Substitutions in a minibinder against a KaiC domain-containing protein

The target is a KaiC domain-containing protein from the DPANN group.

Target sequence: MEDKLSGRVIERESIGINNVDKMIQGGVPRGGIVGLSGPPGVGKSIFTLHFLLQGARQGQKCVYINLEEPEGNIINMINQFEFSKEFLDFVDKEKIVIRCFTYPEYEKIYSDLFQKIREDNSINRLVIDSFNCFFPSAFNPESLSLSGEVNIRRMINQAFSMFRRKGLTTILILEMQLDKQTRFYYNIPHLVDGIINLDFLELGAIERRIFIPKMRWTNQYRESKSYEINKKGIVVRGE

Starting binder sequence: PDFDEDDEDTDYFLLHARFFIGLVMNGAKTERLERFKEYIWDSLTKKEQKKFIKILKYVAKELGATKEQLDKALETVLN

In silico complex, binder last:
């Protein structure tokens, strides 16, 4: 894949879902930050399993941070899929590092996430599931002052700057059902390099749709595509 | 600013300073402030601690923290 603006080639990190990768000229830009949005049950966490697995298959070190569920629940999710044995082998080899924080506090996240990112230059891929909870213990959105809201946005900017400086290709899961934090998370789409939306079509009729409204340095496919979740994970129809 | 904005670790220190000043301004309990000292401040070298203090002062001014709030932050990490 080649970027025509300057004759430079944009390096891409494939997600590992063939028809999604085709929608974005082979993958997300390397070192970019992508928001993955959609309602509960649409398959956001499953989508990121593909991204992590693809990285590990290419010899990359990947980190998955879960802020809502214990590790056992994540392992149970992985075990639903035909790729589970391969995925868990990468976990055993520490090519995919899973960290779960059921009661997240920034200090504990710091000791595991930010210190590891600062100290380990070998990390290639990062998933944070979900980013909505990244700062929940620091600030109460309902009592958040104007300066507190600005501070959180600047903390997000600092985290993103660090991710980009370390060359991390990052997927941030964004839960749309956390409306109490709408003002705080409303600005995230302007801060990320891409947005992938997974959604239900027609009042929760069984059809799931993937749409990519934004991807920097990419002439992305401009329509939605249907997908399903089966034993192979997320399968996007080729059409 | 009184620090190198282009230093590769500056984003790291700004992130934590904004978190810590935010905790103080939001009235966080002493136990939480002490966990910040234990997990973050105590992990820093002397050189890094000096840089972090400069960044704390910058962030406090940027966010409009009161003198009492900045003093509480400094007392927490220096004592």
């Amino acid at each position: 894949m080649e970027d025509k603006l300057s004759g430079r080639v944009i390096e891409r990190e494939s997600i590992g879902i063939n028809n999604v990768d085709k929608m974005i000229q082979g993958g997300v830009p390397r070192g970019g930050i992508v928001g993955l949005s959609g309602p509960p049950g649409v398959g956001k966490s499953i989508f990121t399993l593909h991204f992590l697995l693809q990285g590990a298959r290419q010899g990359q070190k990947c980190v998955y941070i879960n802020l809502e569920e214990p590790e056992g629940n994540i392992i149970n999710m992985i075990n639903q899929f035909e790729f589970s044995k391969e995925f868990l082998d990468f976990v055993d080899k520490e090519k995919i590092v899973i960290r779960c924080f059921t009661y997240p506090e920034y200090e504990k996240i710091y000791s595991d996430l930010f210190q590891k990112i600062r100290e380990d230059n070998s990390i290639n891929r990062l998933v944070i599931d979900s980013f909505n909870c990244f700062f929940p213990s620091a600030f109460n959105p309902e009592s958040l002052s104007l300066s507190g809201e600005v501070n959180i946005r600047r903390m997000i900017n600092q985290a993103f700057s660090m991710f980009r400086r370390k060359g991390l290709t990052t997927i941030l899961i964004l839960e749309m059902q956390l409306d109490k934090q709408t003002r705080f998370y409303y600005n995230i789409p302007h801060l990320v390099d891409g947005i992938i939306n997974l959604d239900f079509l027609e009042l929760g009729a069984i059809e799931r749709r993937i749409f990519i409204p934004k991807m920097r340095w990419t002439n992305q496919y401009r329509e939605s595509k249907s997908y399903e979740i089966n034993k192979k994970g997320i399968v996007v129809r080729g059409e | 600013p009184d620090f190198d904005e282009d230093d590769e670790d500056t984003d790291y220190f700004l992130l934590h300073a904004r978190f810590f000043i935010g905790l103080v301004m939001n009235g966080a309990k002493t136990e939480r402030l002490e966990r910040f000292k234990e997990y973050i401040w105590d992990s820093l070298t002397k050189k890094e601690q000096k840089k972090f203090i400069k960044i704390l002062k910058y962030v406090a001014k940027e966010l409009g923290a009161t003198k009492e709030q900045l003093d509480k932050a400094l007392e927490t990490v220096l004592n």

Every structure and binding outcome here is computed, and none has been measured.

Round 1. What do you predict the binder substitutions L15F/F19L do to target engagement? Result: probably stronger engagement, and this becomes the running best. On helix 1, Phe15 reaches beyond the leucine's contacts to the target's Tyr110, Phe135, Ala159 and Met162. Leu19 keeps target Met155 and trades Tyr106, Glu107 and Ala138 for Tyr110. The pair may fit this hydrophobic patch better, but neither earns credit alone.

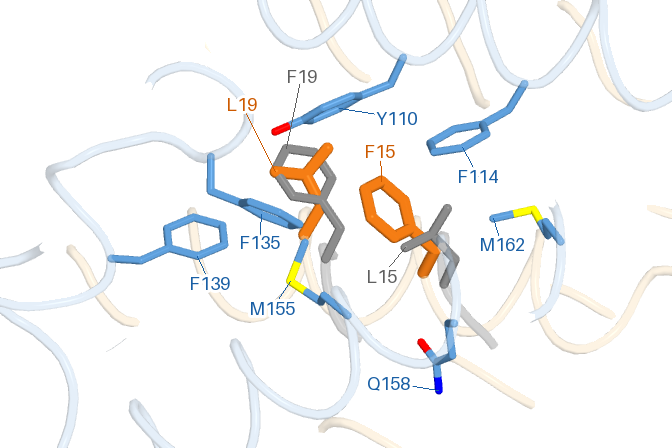
L15F/F19L near target Tyr110, Phe114 and Met155, with old side chains gray, new ones orange and target residues blue. These views use one predicted model apiece and draw its polar contacts as dashes; the text goes by what most predictions agree on, which may be fewer bonds.

Round 2. Is the D9S/D11K/L14V variant going to bind worse? Result: yes, far worse in prediction, with no reliable placement, so it is dropped. In helix 1, Asp9 and Asp11 normally pair with target Arg118 and Arg165, while Leu14 rests on target Gln158. Removing both acids and adding a lysine plausibly turns attraction into repulsion.

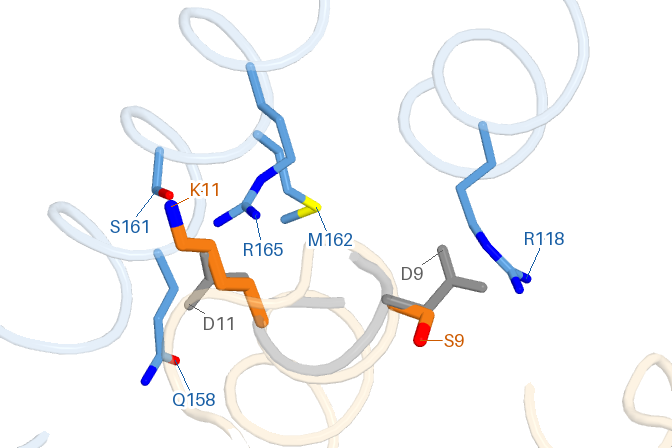
D11K and D9S overlaid on the earlier pose, near target Arg118 and Arg165.

Round 3. Could S43K give the binder a tighter hold? Result: yes, a tighter predicted hold, and it is kept. This helix 2 position switches its hydrogen bond from target Gln115 to Ser111, and binder Tyr39 gains one to target Glu105. The benefit may come from how the helix settles.

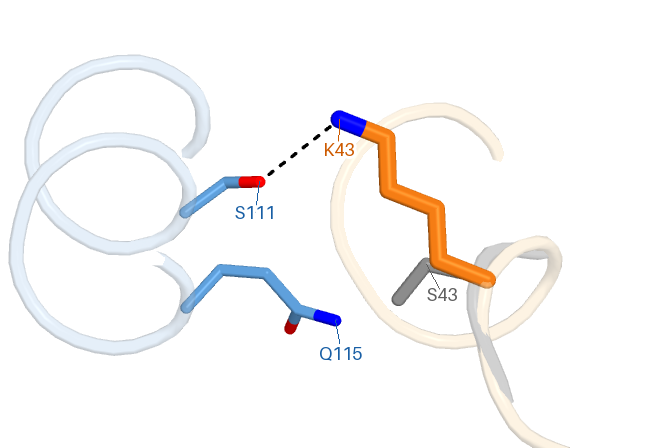
S43K beside target Ser111 and Gln115.

Round 4. Can we order F15L/Y39K without worrying about losing binding? Result: no, binding likely drops sharply, and the running best stands. The variant has no dependable bound position. It gives up two binder rings, Phe15 in the hydrophobic patch and Tyr39 on helix 2 against target Glu107 and Lys108. Either loss could matter.

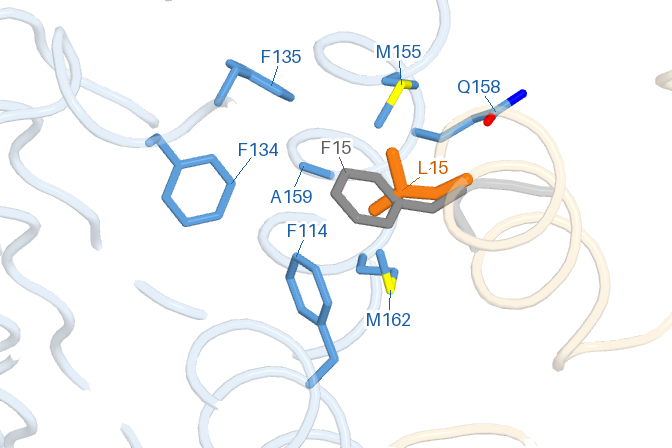
F15L overlaid on the earlier pose, near target Phe114 and Met155.

Round 5. What does Y39D do to engagement? Result: probably much weaker engagement, with no clear docking, so Tyr39 stays. Aspartate cannot reproduce the ring's broad contact with target Glu107 and Lys108, and its charge may be repelled by target Glu105 and Glu107.

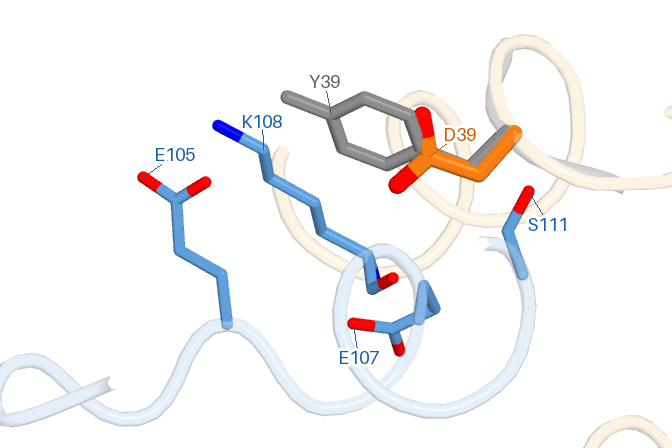
Y39D overlaid on the earlier pose, near target Glu105, Glu107 and Lys108.

Round 6. Is L19D going to bind worse? Result: yes, predicted binding is far worse, the placement is uncertain, and Leu19 stays. That leucine lies against the target's Tyr110, Phe139 and Met155. Burying a carboxylate among these largely nonpolar neighbours would probably strip away its water with little compensation.

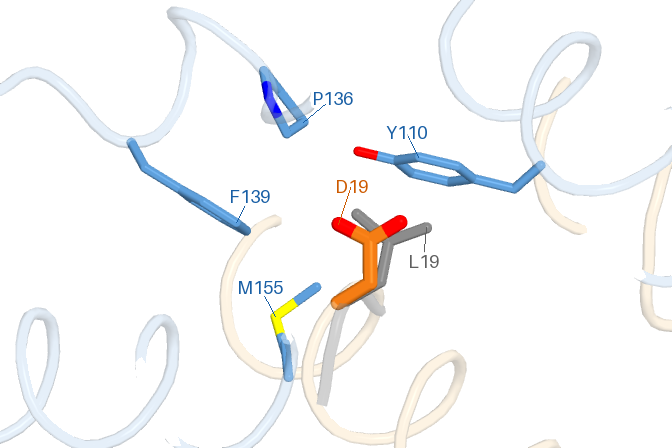
L19D overlaid on the earlier pose, near target Tyr110, Phe139 and Met155.

Round 7. Could D11P/K43A tighten the hold? Result: no, a much looser hold is expected, without a convincing complex, and both are discarded. Binder Asp11 bonds to target Ser161, Arg165 and the Met162 backbone, and binder Lys43 to target Ser111. Neither new side chain can do this, and proline may also distort helix 1.

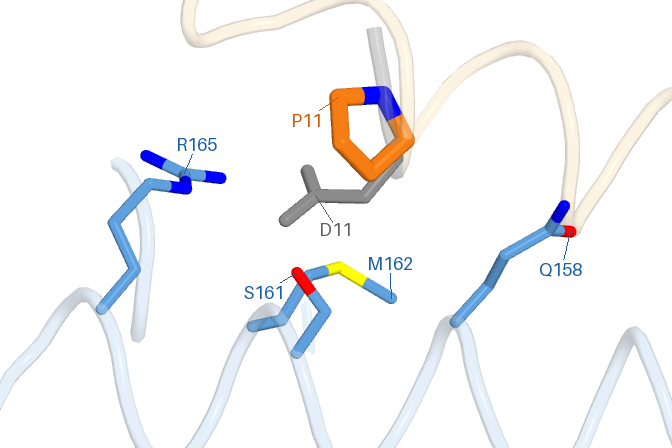
D11P overlaid on the earlier pose, near target Ser161 and Arg165.

Round 8. Can we order H16S/R18S/E75D without losing binding? Result: yes, binding should improve, and all three carry forward. On helix 1, Ser18 removes a positive charge near target Arg154 and swaps a hydrogen bond to target Gln158 for an added one to Asn151. Ser16 gives up the histidine's contact with target Tyr110, and position 75 on helix 4 stays off the interface. Reduced repulsion is a plausible cause, though it is not isolated.

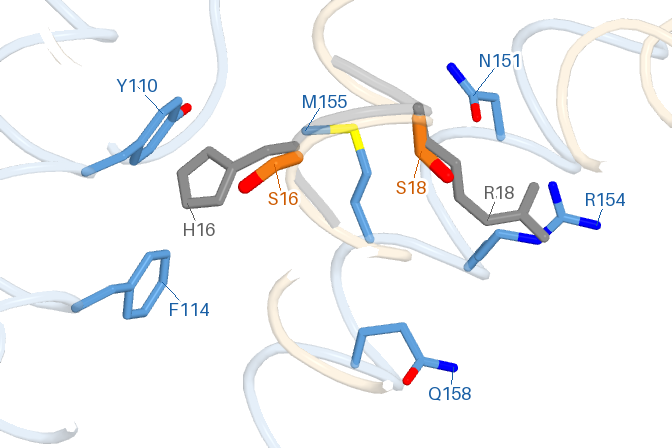
R18S and H16S near target Tyr110, Asn151 and Arg154.

Round 9. How does E48D affect engagement? Result: probably weaker engagement, so Glu48 stays. Both acids form a salt bridge from helix 3 to target Arg118, while binder Asp11 loses its contact with target Gln158. Aspartate's shorter reach may matter, but the contacts do not clearly explain the decline.

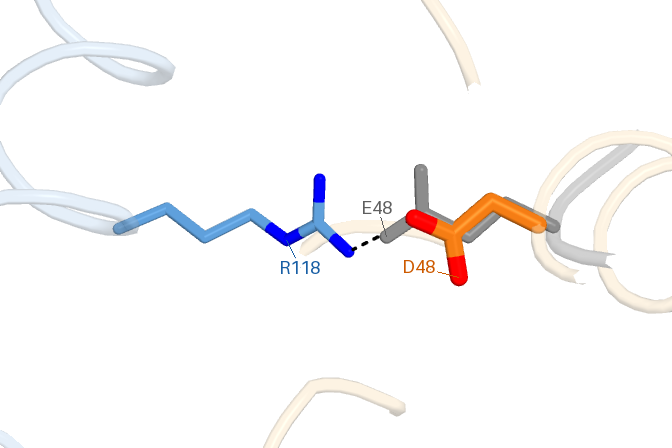
E48D beside target Arg118.

Round 10. Is F15Y/L63V going to bind worse? Result: yes, far worse as modelled, with no trustworthy arrangement, and it is set aside. Tyr15 would bring a hydroxyl among the target's Phe114, Phe134 and Met155. Valine shortens the helix 3 side chain that meets target Asn151. Either could spoil the fit.

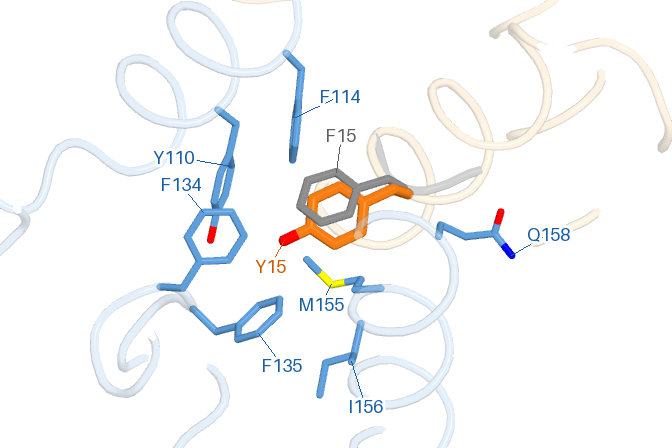
F15Y overlaid on the earlier pose, near target Phe114, Phe134 and Met155.

Round 11. Could L23E/Y39A give a tighter hold? Result: no, the predicted hold is far looser, docking is unresolved, and neither is kept. Alanine removes the ring lying on target Glu107 and Lys108. Leu23 on helix 1 only grazes target Glu107, Ala138 and Phe139, but an acid there might add repulsion.

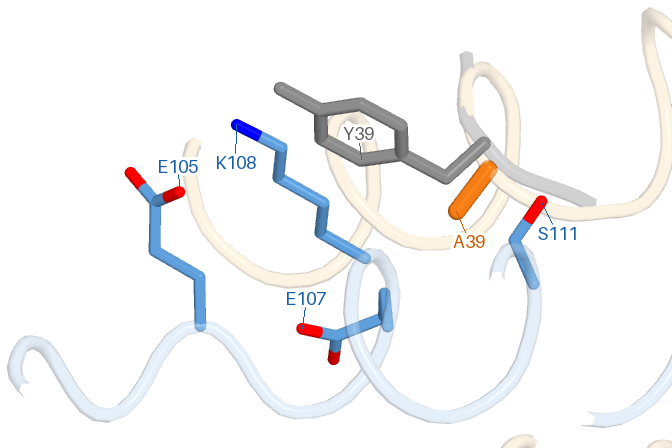
Y39A overlaid on the earlier pose, near target Glu107 and Lys108.

Round 12. Can we order E8I without losing binding? Result: yes, binding should hold steady, though the running best keeps Glu8. This loop residue goes from contacting target Arg165 to also touching Arg118, Met162 and Lys166. Binder Asp6 gains a salt bridge to target Arg165 as binder Asp9 loses one, so gains and losses may cancel.

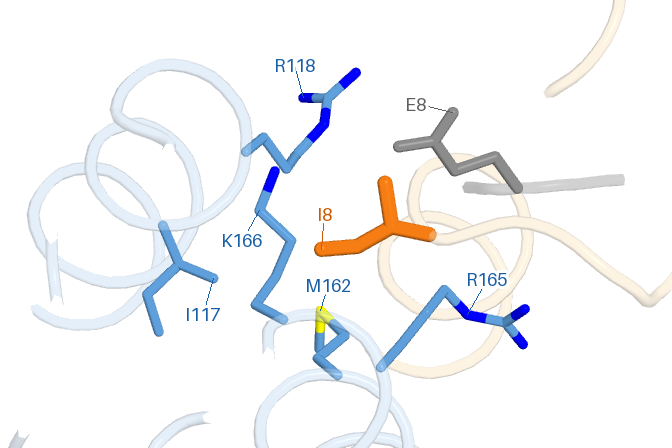
E8I near target Arg118, Met162, Arg165 and Lys166.

Round 13. What do you expect D9L/E62D/L63I to do to engagement? Result: probably weaken it, so none is adopted. Leu9 forfeits salt bridges to target Arg118 and Arg165, and binder Asp11 loses some contacts. On helix 3, Asp62 still pairs with target Arg154, and Ile63 still meets target Asn151. This casts suspicion on position 9 without proving it responsible.

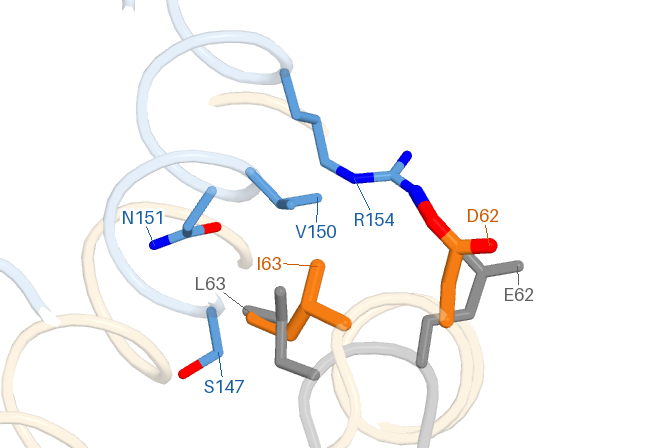
L63I and E62D near target Asn151 and Arg154.

Round 14. Is F15L/K50E going to bind worse? Result: no, it is predicted to bind better and becomes the running best. Leu15 keeps most of the hydrophobic patch, exchanging target Phe134 and Met162 for Phe135 and Gln158, while binder Ser16 gains hydrogen bonds to target Tyr110. Position 50 on helix 3 makes no lasting contact either way, although its charge could matter. Since leucine is acceptable here, Y39K looks the likelier culprit in round 4.

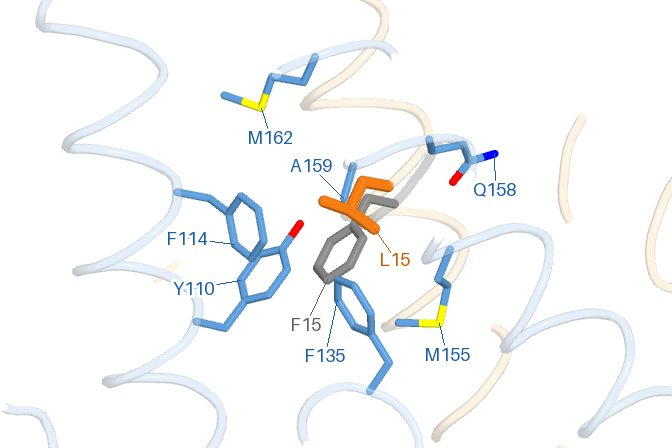
F15L near target Tyr110, Phe114, Phe135 and Gln158.

Round 15. Could D11N/K43L/Y58F tighten the hold? Result: no, the computed hold is much looser, with no secure placement, and the running best stands. Binder Lys43 only brushes target Ser111 and Gln115, as Tyr58 on helix 3 does target Arg154. Asn11 lacks the charge that pairs with target Arg165, making it the leading suspect.

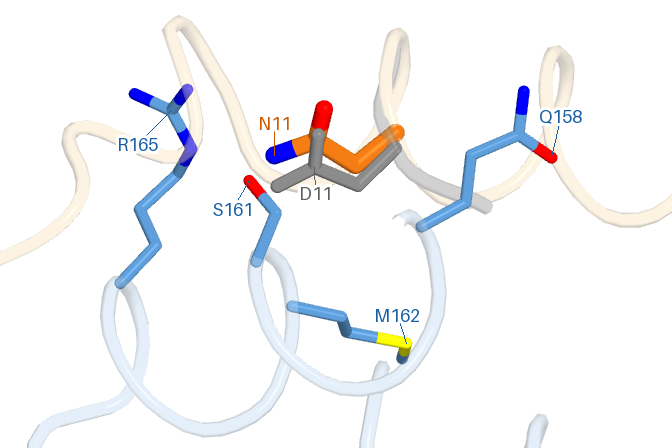
D11N overlaid on the earlier pose, near target Ser161 and Arg165.

Round 16. Can we order Y12F/G22A/Y39K without losing binding? Result: no, binding likely falls steeply, and all are dropped. On helix 1, Phe12 keeps target Phe114 and Arg118 but leaves Tyr110 for Gln115 and Met162, while Ala22 settles against target Phe139. Lys39 loses the tyrosine's contact with target Glu107 and Lys108. That echoes earlier losses at position 39, though the other substitutions may contribute.

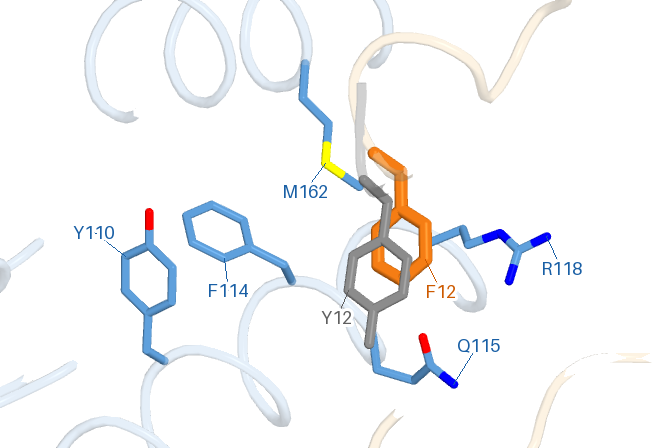
Y12F near target Tyr110, Phe114 and Arg118.

Round 17. What does F36Y/E62L mean for engagement? Result: probably far weaker engagement, so neither carries forward. Either ring at position 36 on helix 2 merely skims target Glu107. Leu62 loses the salt bridge to target Arg154, which seems the likelier cause, and binder Leu15 and Ser16 also lose backbone hydrogen bonds with the target.

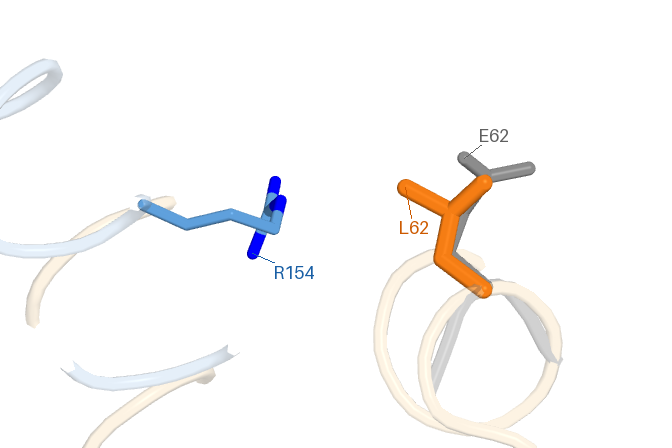
E62L beside target Arg154.

Round 18. Is L23H/N26L/L63Q going to bind worse? Result: yes, far worse in prediction, with no credible complex, and it is dropped. On helix 1, Leu26 cannot make the asparagine's side-chain hydrogen bonds to the target loop at Asn140 and Ser143. The other substitutions put polar groups where leucines meet target Phe139 and Asn151. Any of these could contribute.

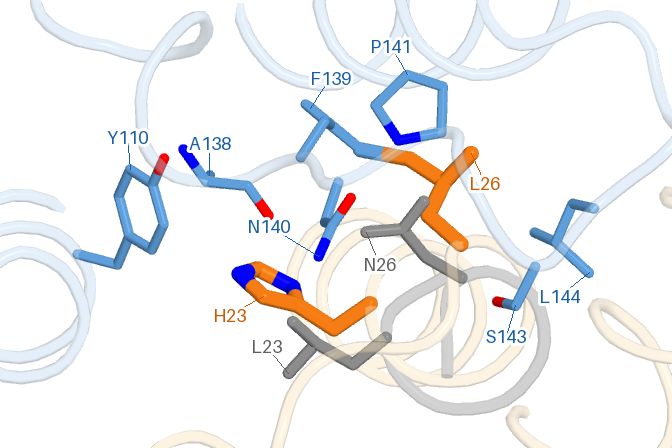
N26L and L23H overlaid on the earlier pose, near target Phe139, Asn140 and Ser143.

The best design overall comes from round 14 and is predicted to bind far better than the start. It carries H16S/R18S/F19L/S43K/K50E/E75D, with position 15 back at leucine.

Final binder sequence: PDFDEDDEDTDYFLLSASLFIGLVMNGAKTERLERFKEYIWDKLTKKEQEKFIKILKYVAKELGATKEQLDKALDTVLN

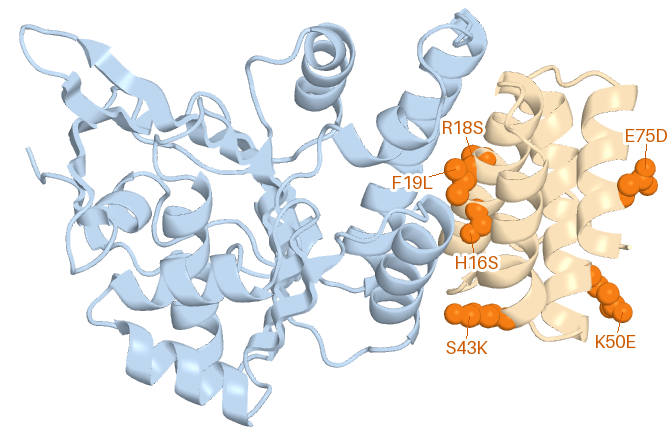
The final complex, with the target pale blue, the binder pale orange and side chains that differ from the start as orange spheres.

What, then, does this target want? The predictions favor a hydrophobic face on binder helix 1, where Tyr12, Leu15, Leu19 and Leu23 cover the target's Tyr110, Phe114, Phe139 and Met155. They also favor tyrosine at binder position 39, lying against target Glu107 and Lys108.

Around that core, they favor acids at binder positions 9, 11, 48 and 62, facing target Arg118, Arg165 and Arg154, with glutamate preferred over aspartate at 48. A small neutral Ser18, a hydrogen-bonding Asn26 and Lys43 complete the favored binder, though of these only Lys43 is tested alone.

The clearest thing to avoid is aspartate at position 19 or 39. Combined substitutions also argue, less directly, against removing the Tyr39 ring or the acids that meet the target's arginines.